The target was a DUF721 domain-containing protein from Betaproteobacteria.

Target sequence: MMCTLLPFTRVALGFPATTMPSPFRSPHVFSLEEAAGAAPTLAALQERIRQSDWCLQQIRPLMPAALRPHVVAGPLEDTDWCLLVRSTAASTKLRQLLPRFLERLTEQGAPIRTIRLKVQSPVR

Starting nanobody, numbered sequentially along the chain: QVQLVESGGGLVQAGGSLRLSCAASGSVSSIPNMGWYRQAPGKERELVAAIWVLGSSTYYADSVKGRFTISRDNAKNTVYLQMNSLKPEDTAVYYCAANLFNNDYKYWGQGTQVTVSS

Folding the sequences together gives this model.
Amino acid sequence: MMCTLLPFTRVALGFPATTMPSPFRSPHVFSLEEAAGAAPTLAALQERIRQSDWCLQQIRPLMPAALRPHVVAGPLEDTDWCLLVRSTAASTKLRQLLPRFLERLTEQGAPIRTIRLKVQSPVR
Amino acid sequence: QVQLVESGGGLVQAGGSLRLSCAASGSVSSIPNMGWYRQAPGKERELVAAIWVLGSSTYYADSVKGRFTISRDNAKNTVYLQMNSLKPEDTAVYYCAANLFNNDYKYWGQGTQVTVSS
Repeated sequence: MMCTLLPFTRVALGFPATTMPSPFRSPHVFSLEEAAGAAPTLAALQERIRQSDWCLQQIRPLMPAALRPHVVAGPLEDTDWCLLVRSTAASTKLRQLLPRFLERLTEQGAPIRTIRLKVQSPVR
Repeated sequence: QVQLVESGGGLVQAGGSLRLSCAASGSVSSIPNMGWYRQAPGKERELVAAIWVLGSSTYYADSVKGRFTISRDNAKNTVYLQMNSLKPEDTAVYYCAANLFNNDYKYWGQGTQVTVSS
């Protein structure tokens, strides 16, 4: 599915283009997110980052050494894990390894069903 | 270090239910995930169910999906496997396992036998 880097609570509901919040009838979008459940806490987000890094550690030995600097752990949502890849060439090679990566993660008890690759150009 | 203590295995008739428990102690704050594995005689050990320790995301092998439920009691650092509608092919030694964030060590319980008779 989609690899997202943004917190769900700010953008997942998508505020309507209308920007006229009557103070306590229009901001129900903010209220609905708050009322719909606990937004991820900072601790919960940090834990997901740690879990994503841990997943990368499990599969890193399966990568050729030349590819490792081009791979960064990305968002982890439910059972969908995103790998961020710094070049298209690295992504092509890593895609061939994805079945082995998923097998290793399953052996290690990671609740991951899908690994997705996203090429992320450096920001300069 | 982490210690894992399993309980709840036993003999049950087909169609029955069992609930396995795995209590973790030691450096439990360093555990990202826990899972249940099983190994039947002559077969490779396979993951049955897994859970992220923080959060609610779970994984189930296709062979147990809809029949088994993994859950966690955060206050007790205990993971459960509720096994319903048991079949003879579920007969195996069931192992609890935990990983650590900061190393490659995987800790295993001693295993508990589950036997499902026809």

All structures and effects described here were computed rather than measured, and real binding may differ.

## Round 1

V53H+D104T left predicted affinity essentially unchanged and was not retained. In CDR2, valine had only grazed the target's Q51, and histidine grazed E47 and Q51. In CDR3, threonine lost the aspartate's faint contact with target Q58. Both positions appeared peripheral, which may explain their tolerance.

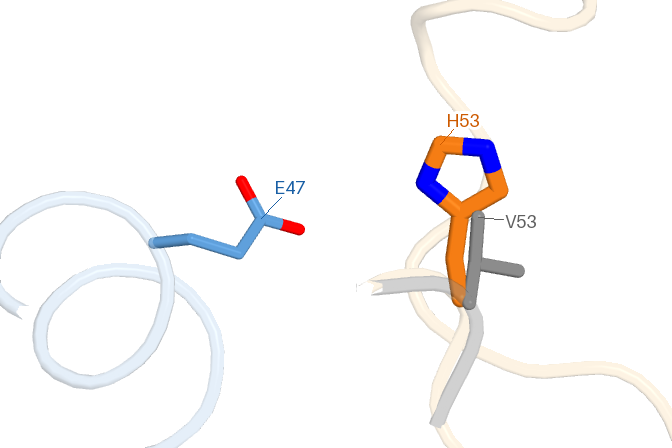
V53H is shown near target E47, with the old side chain in gray, the new one in orange and target residues in blue. Dashes in these pictures mark polar contacts in a single prediction; only those that persist from model to model count as bonds in the text.

## Round 2

N102G, in CDR3, ranked lower than the incumbent, still the starting design. Neither residue touched the target consistently, so the contacts did not explain the decline.

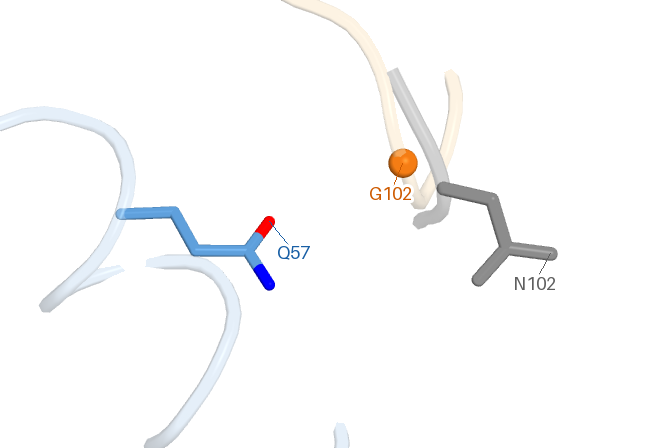
N102G is shown with target Q57.

## Round 3

With L100W, predicted affinity fell sharply. This CDR3 leucine had hydrogen-bonded to target W54 through its backbone, and the variant could not be placed reliably. Tryptophan offers the same backbone groups, so its bulk may have disturbed the loop.

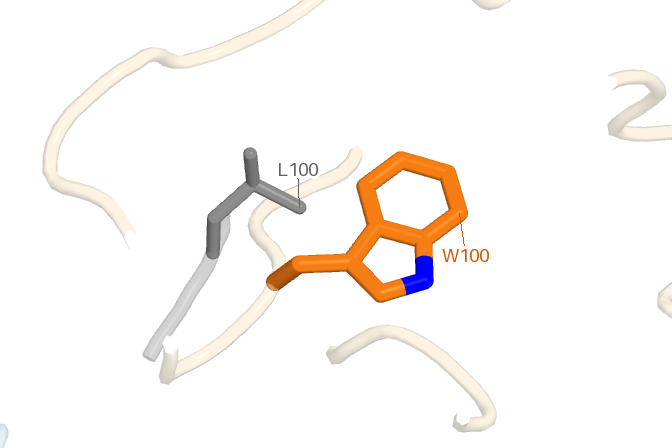
L100W is shown with no target residue near enough to draw.

## Round 4

F101Y ranked level with the incumbent and was not adopted. The CDR3 ring still lay against the target's helical residues R50 and W54, and the added hydroxyl formed a hydrogen bond to E47. That bond may only have repaid the cost of taking both groups out of water.

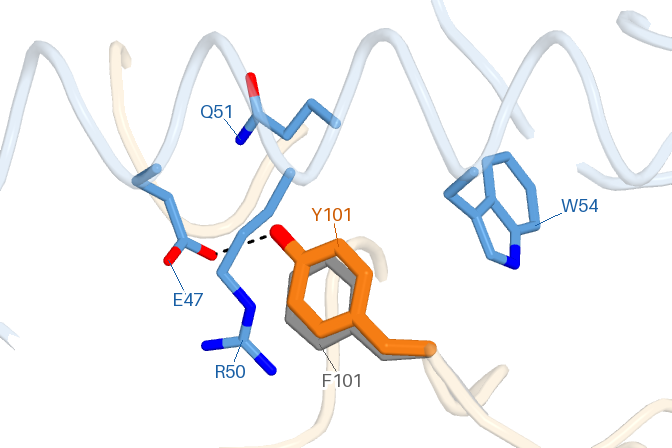
F101Y is shown with target E47, R50, Q51 and W54.

## Round 5

Y59Q+L100F was expected to be a weaker binder. It removed the CDR2 ring that had rested on target P111 and R113, and enlarged the residue whose backbone had bonded to W54. The resulting pose was uncertain, and either change could have been responsible.

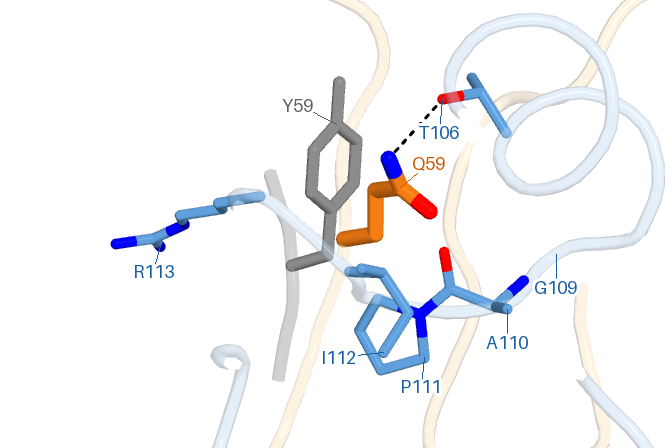
Y59Q is shown with target T106, G109, A110, P111, I112 and R113.

## Round 6

K106H ranked far lower. The CDR3 lysine had lain along target Q108 and hydrogen-bonded to its backbone, whereas the histidine variant had no dependable pose. A short, rigid ring may have fitted poorly where a flexible chain had been.

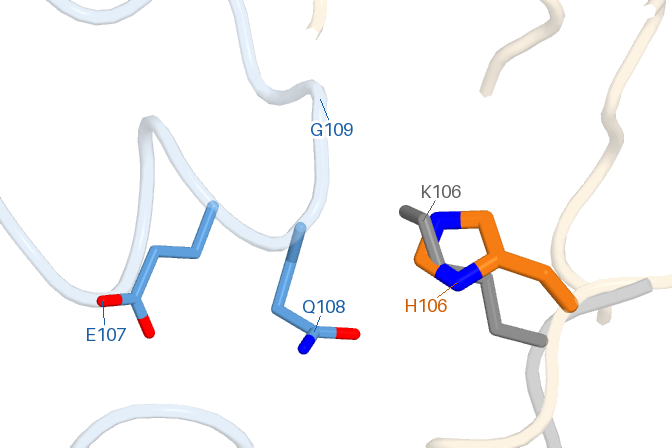
K106H is shown with target E107, Q108 and G109.

## Round 7

Predicted affinity fell with W52F. This CDR2 tryptophan had spanned target Q51, W54, C55, L76, P111 and I112, and phenylalanine no longer reached C55 or I112. The smaller ring probably underfilled this largely nonpolar site. The binder's N99 also shifted its hydrogen bond from the backbone of target Q108 to the side chain.

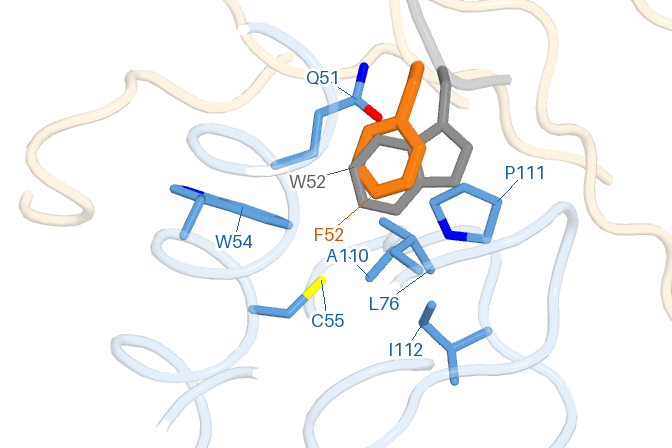
W52F is shown with target Q51, W54, C55, L76, A110, P111 and I112.

## Round 8

N99Y gave a binder expected to be weaker. The CDR3 asparagine had both touched target W54 and hydrogen-bonded to the Q108 backbone. No reliable complex emerged with tyrosine, which may have been too large to take over the compact amide's role.

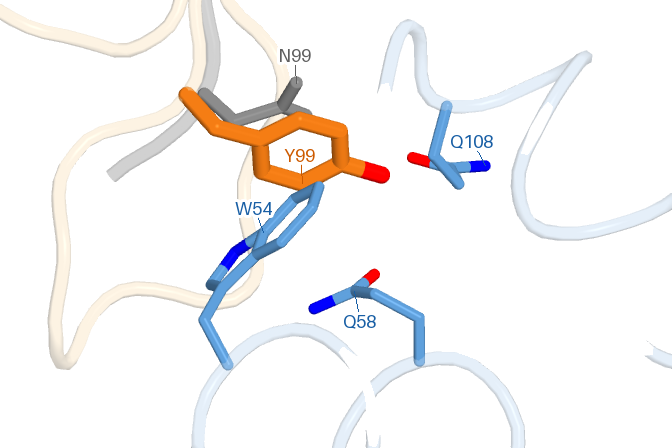
N99Y is overlaid on the earlier design's pose, with target W54, Q58 and Q108.

## Round 9

L54V+F101Y raised predicted affinity and became the incumbent. In CDR2, valine kept leucine's contact with target E47, added A44 and made a backbone hydrogen bond to Q51. The tyrosine bonded to E47 and lay against E47, R50, Q51 and W54. Hydrogen bonds also appeared from the binder's P32 backbone to target Q51, and from its W52 to the P111 backbone.

Since F101Y alone had been neutral, the gain apparently needed L54V, though valine was never tested separately. The shorter side chain may have let the loops settle more snugly against the helix.

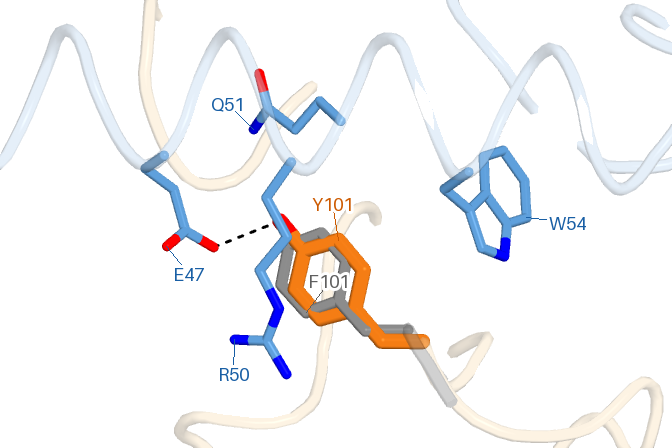
F101Y is shown with target E47, R50, Q51 and W54.

## Round 10

Y101L ranked far below the new incumbent. Leucine still touched target R50 and W54 but lost Q51 and all contact with E47, including the hydrogen bond. Because phenylalanine had earlier matched tyrosine, losing the flat aromatic ring probably mattered more than losing the hydroxyl.

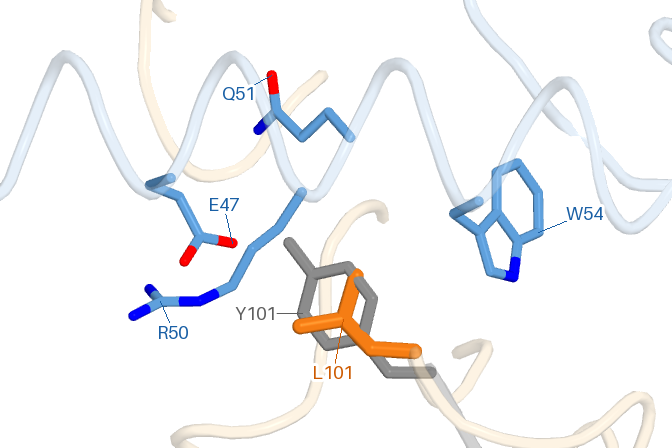
Y101L is shown with target E47, R50, Q51 and W54.

## Round 11

K106Q was expected to bind more strongly and was carried forward. Glutamine gave up lysine's hydrogen bond to the target's Q108 backbone and only brushed E107 and Q108. Elsewhere, the binder's N33 gained bonds to the Q108 and G109 backbone, and N99 switched to the Q108 side chain, while W52 and L100 lost their bonds to target P111 and W54.

This trade did not clearly explain the gain. Given the histidine result, a flexible, neutral side chain may have suited the position.

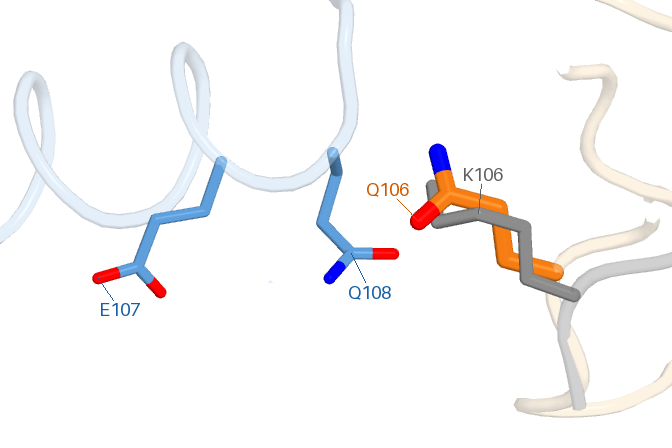
K106Q is shown with target E107 and Q108.

## Round 12

Predicted affinity dropped steeply with Y59H+N99G, and the variant's placement was uncertain. Histidine offered less ring surface where tyrosine had covered target P111 and R113, and glycine removed the side chain that had engaged W54 and Q108. The two effects could not be separated.

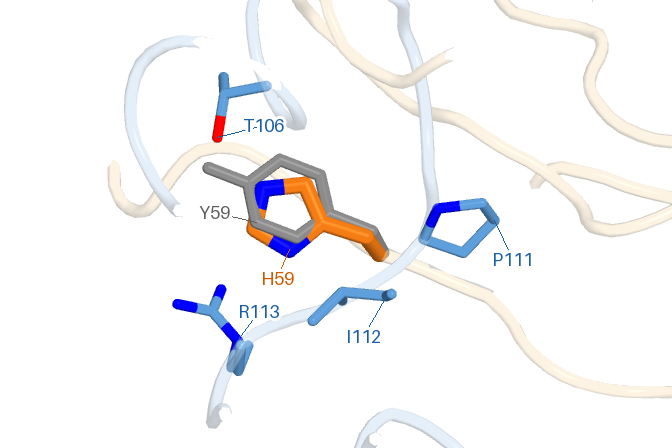
Y59H is overlaid on the earlier design's pose, with target T106, P111, I112 and R113.

## Round 13

S57T+N99G also ranked much lower and yielded no trustworthy pose. The CDR2 serine had sat against target D78 and bonded to its backbone, an arrangement that threonine's extra methyl could have crowded. N99G was shared with the previous round, making it a plausible common cause, but it was never tested alone.

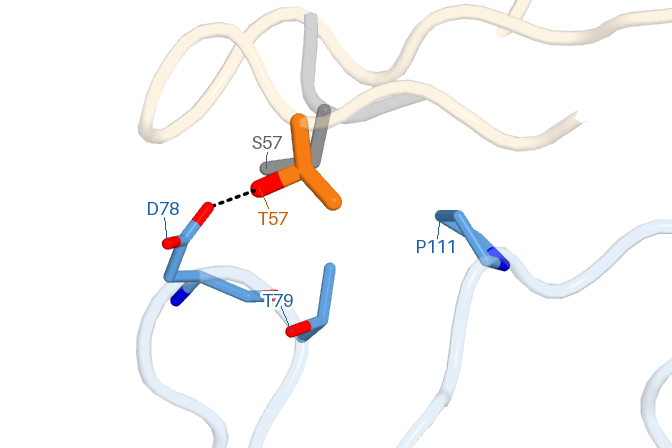
S57T is shown with target D78, T79 and P111.

## Round 14

Predicted affinity rose with N33P, which joined the incumbent. The CDR1 asparagine had touched target W54 and hydrogen-bonded to the Q108 and G109 backbone. Proline gave up those bonds and nestled against W54, G109 and A110. The binder's Q106 gained a bond to the target's E107 backbone, while A50, W52 and Y101 lost packing against target G109, I112 and E47, respectively.

A close nonpolar fit, perhaps with a stiffer CDR1, seemed to outweigh these losses.

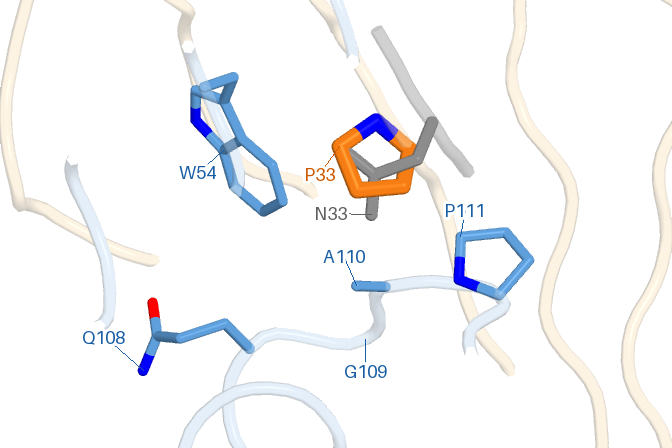
N33P is shown with target W54, Q108, G109, A110 and P111.

## Round 15

D104T made no appreciable difference to the ranking and was set aside. Unlike the unengaged aspartate, threonine touched target Q58 and bonded to Q108 through its backbone. The binder's L100 and Q106 gained hydrogen bonds too, but N99 lost its bond to target Q108 and P33 drew away from A110. Gains and losses may have cancelled.

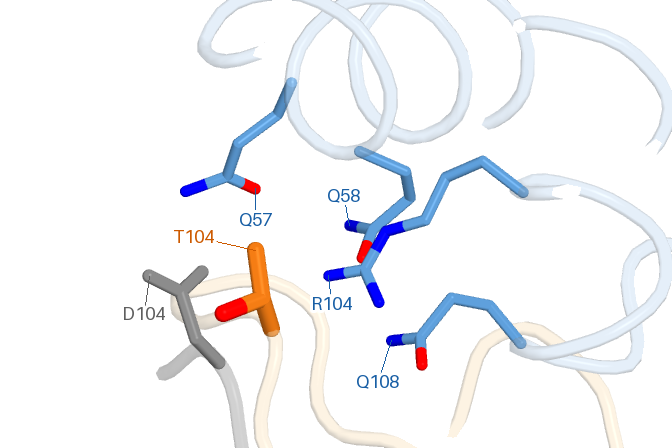
D104T is shown with target Q57, Q58, R104 and Q108.

## Round 16

N102G, repeated on the current incumbent, left predicted affinity about the same and was not kept. Again, neither residue made lasting contact with the target. The penalty in round 2 may therefore have depended on the surrounding sequence.

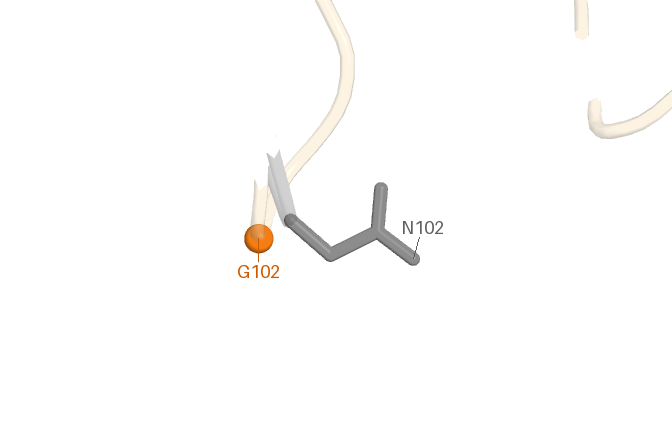
N102G is shown with no target residue within drawing range.

## Round 17

P33L was expected to be a much weaker binder. Leucine still met target W54 and G109 but touched P111 instead of A110. Despite some gains at the binder's L100 and Y101, its P32 lost target W54, A50 lost P111, and Q106 lost its bond to the E107 backbone. The larger, more flexible residue probably displaced its neighbours, suggesting that nonpolar character alone was not enough.

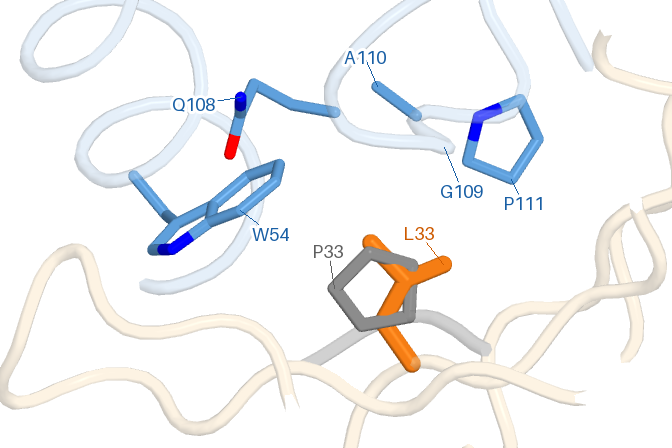
P33L is shown with target W54, Q108, G109, A110 and P111.

## Final design and target preferences

The best design, from round 14, carried N33P+L54V+F101Y+K106Q. It ranked far above the start and had a confidently predicted interface.

Final sequence: QVQLVESGGGLVQAGGSLRLSCAASGSVSSIPPMGWYRQAPGKERELVAAIWVVGSSTYYADSVKGRFTISRDNAKNTVYLQMNSLKPEDTAVYYCAANLYNNDYQYWGQGTQVTVSS

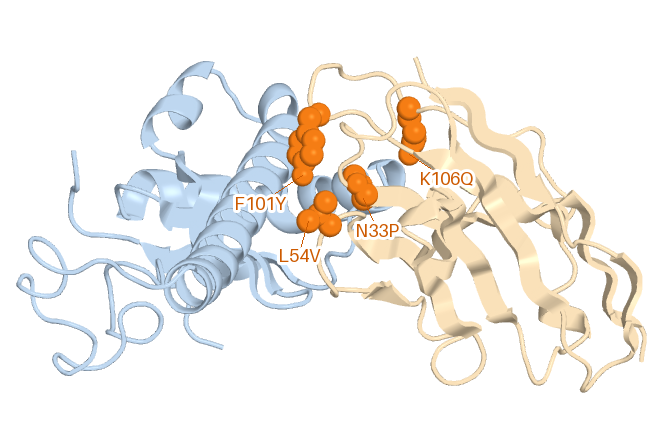
The final complex is shown with the target in pale blue, the binder in pale orange and the side chains that differ from the start as orange spheres.

The predictions favored a binder that surrounded target W54 and engaged both its helix and the segment from T106 to R113. On the binder, this meant tryptophan at 52 to fill the nonpolar site, a compact proline at 33 beside P32, and an aromatic ring at 101 against target R50 and W54. Valine at 54 was favored in combination with Y101, as were a small amide at 99 and a flexible, neutral glutamine at 106.

Further support came from the binder's S57 at target R48 and D78, and Y59 at P111 and R113, although neither was changed alone. The untested framework residues Y37 and L47 held the target's T106–G109 stretch, while Y60 and D62 met R113 through a backbone hydrogen bond and a salt bridge.

The predictions disfavored smaller side chains in place of binder W52 or Y101, bulkier ones at 33, 99 or 100, and histidine at 106. Peripheral changes at 53, 102 and 104 brought no gain, and an added hydrogen bond was not in itself enough to raise predicted affinity.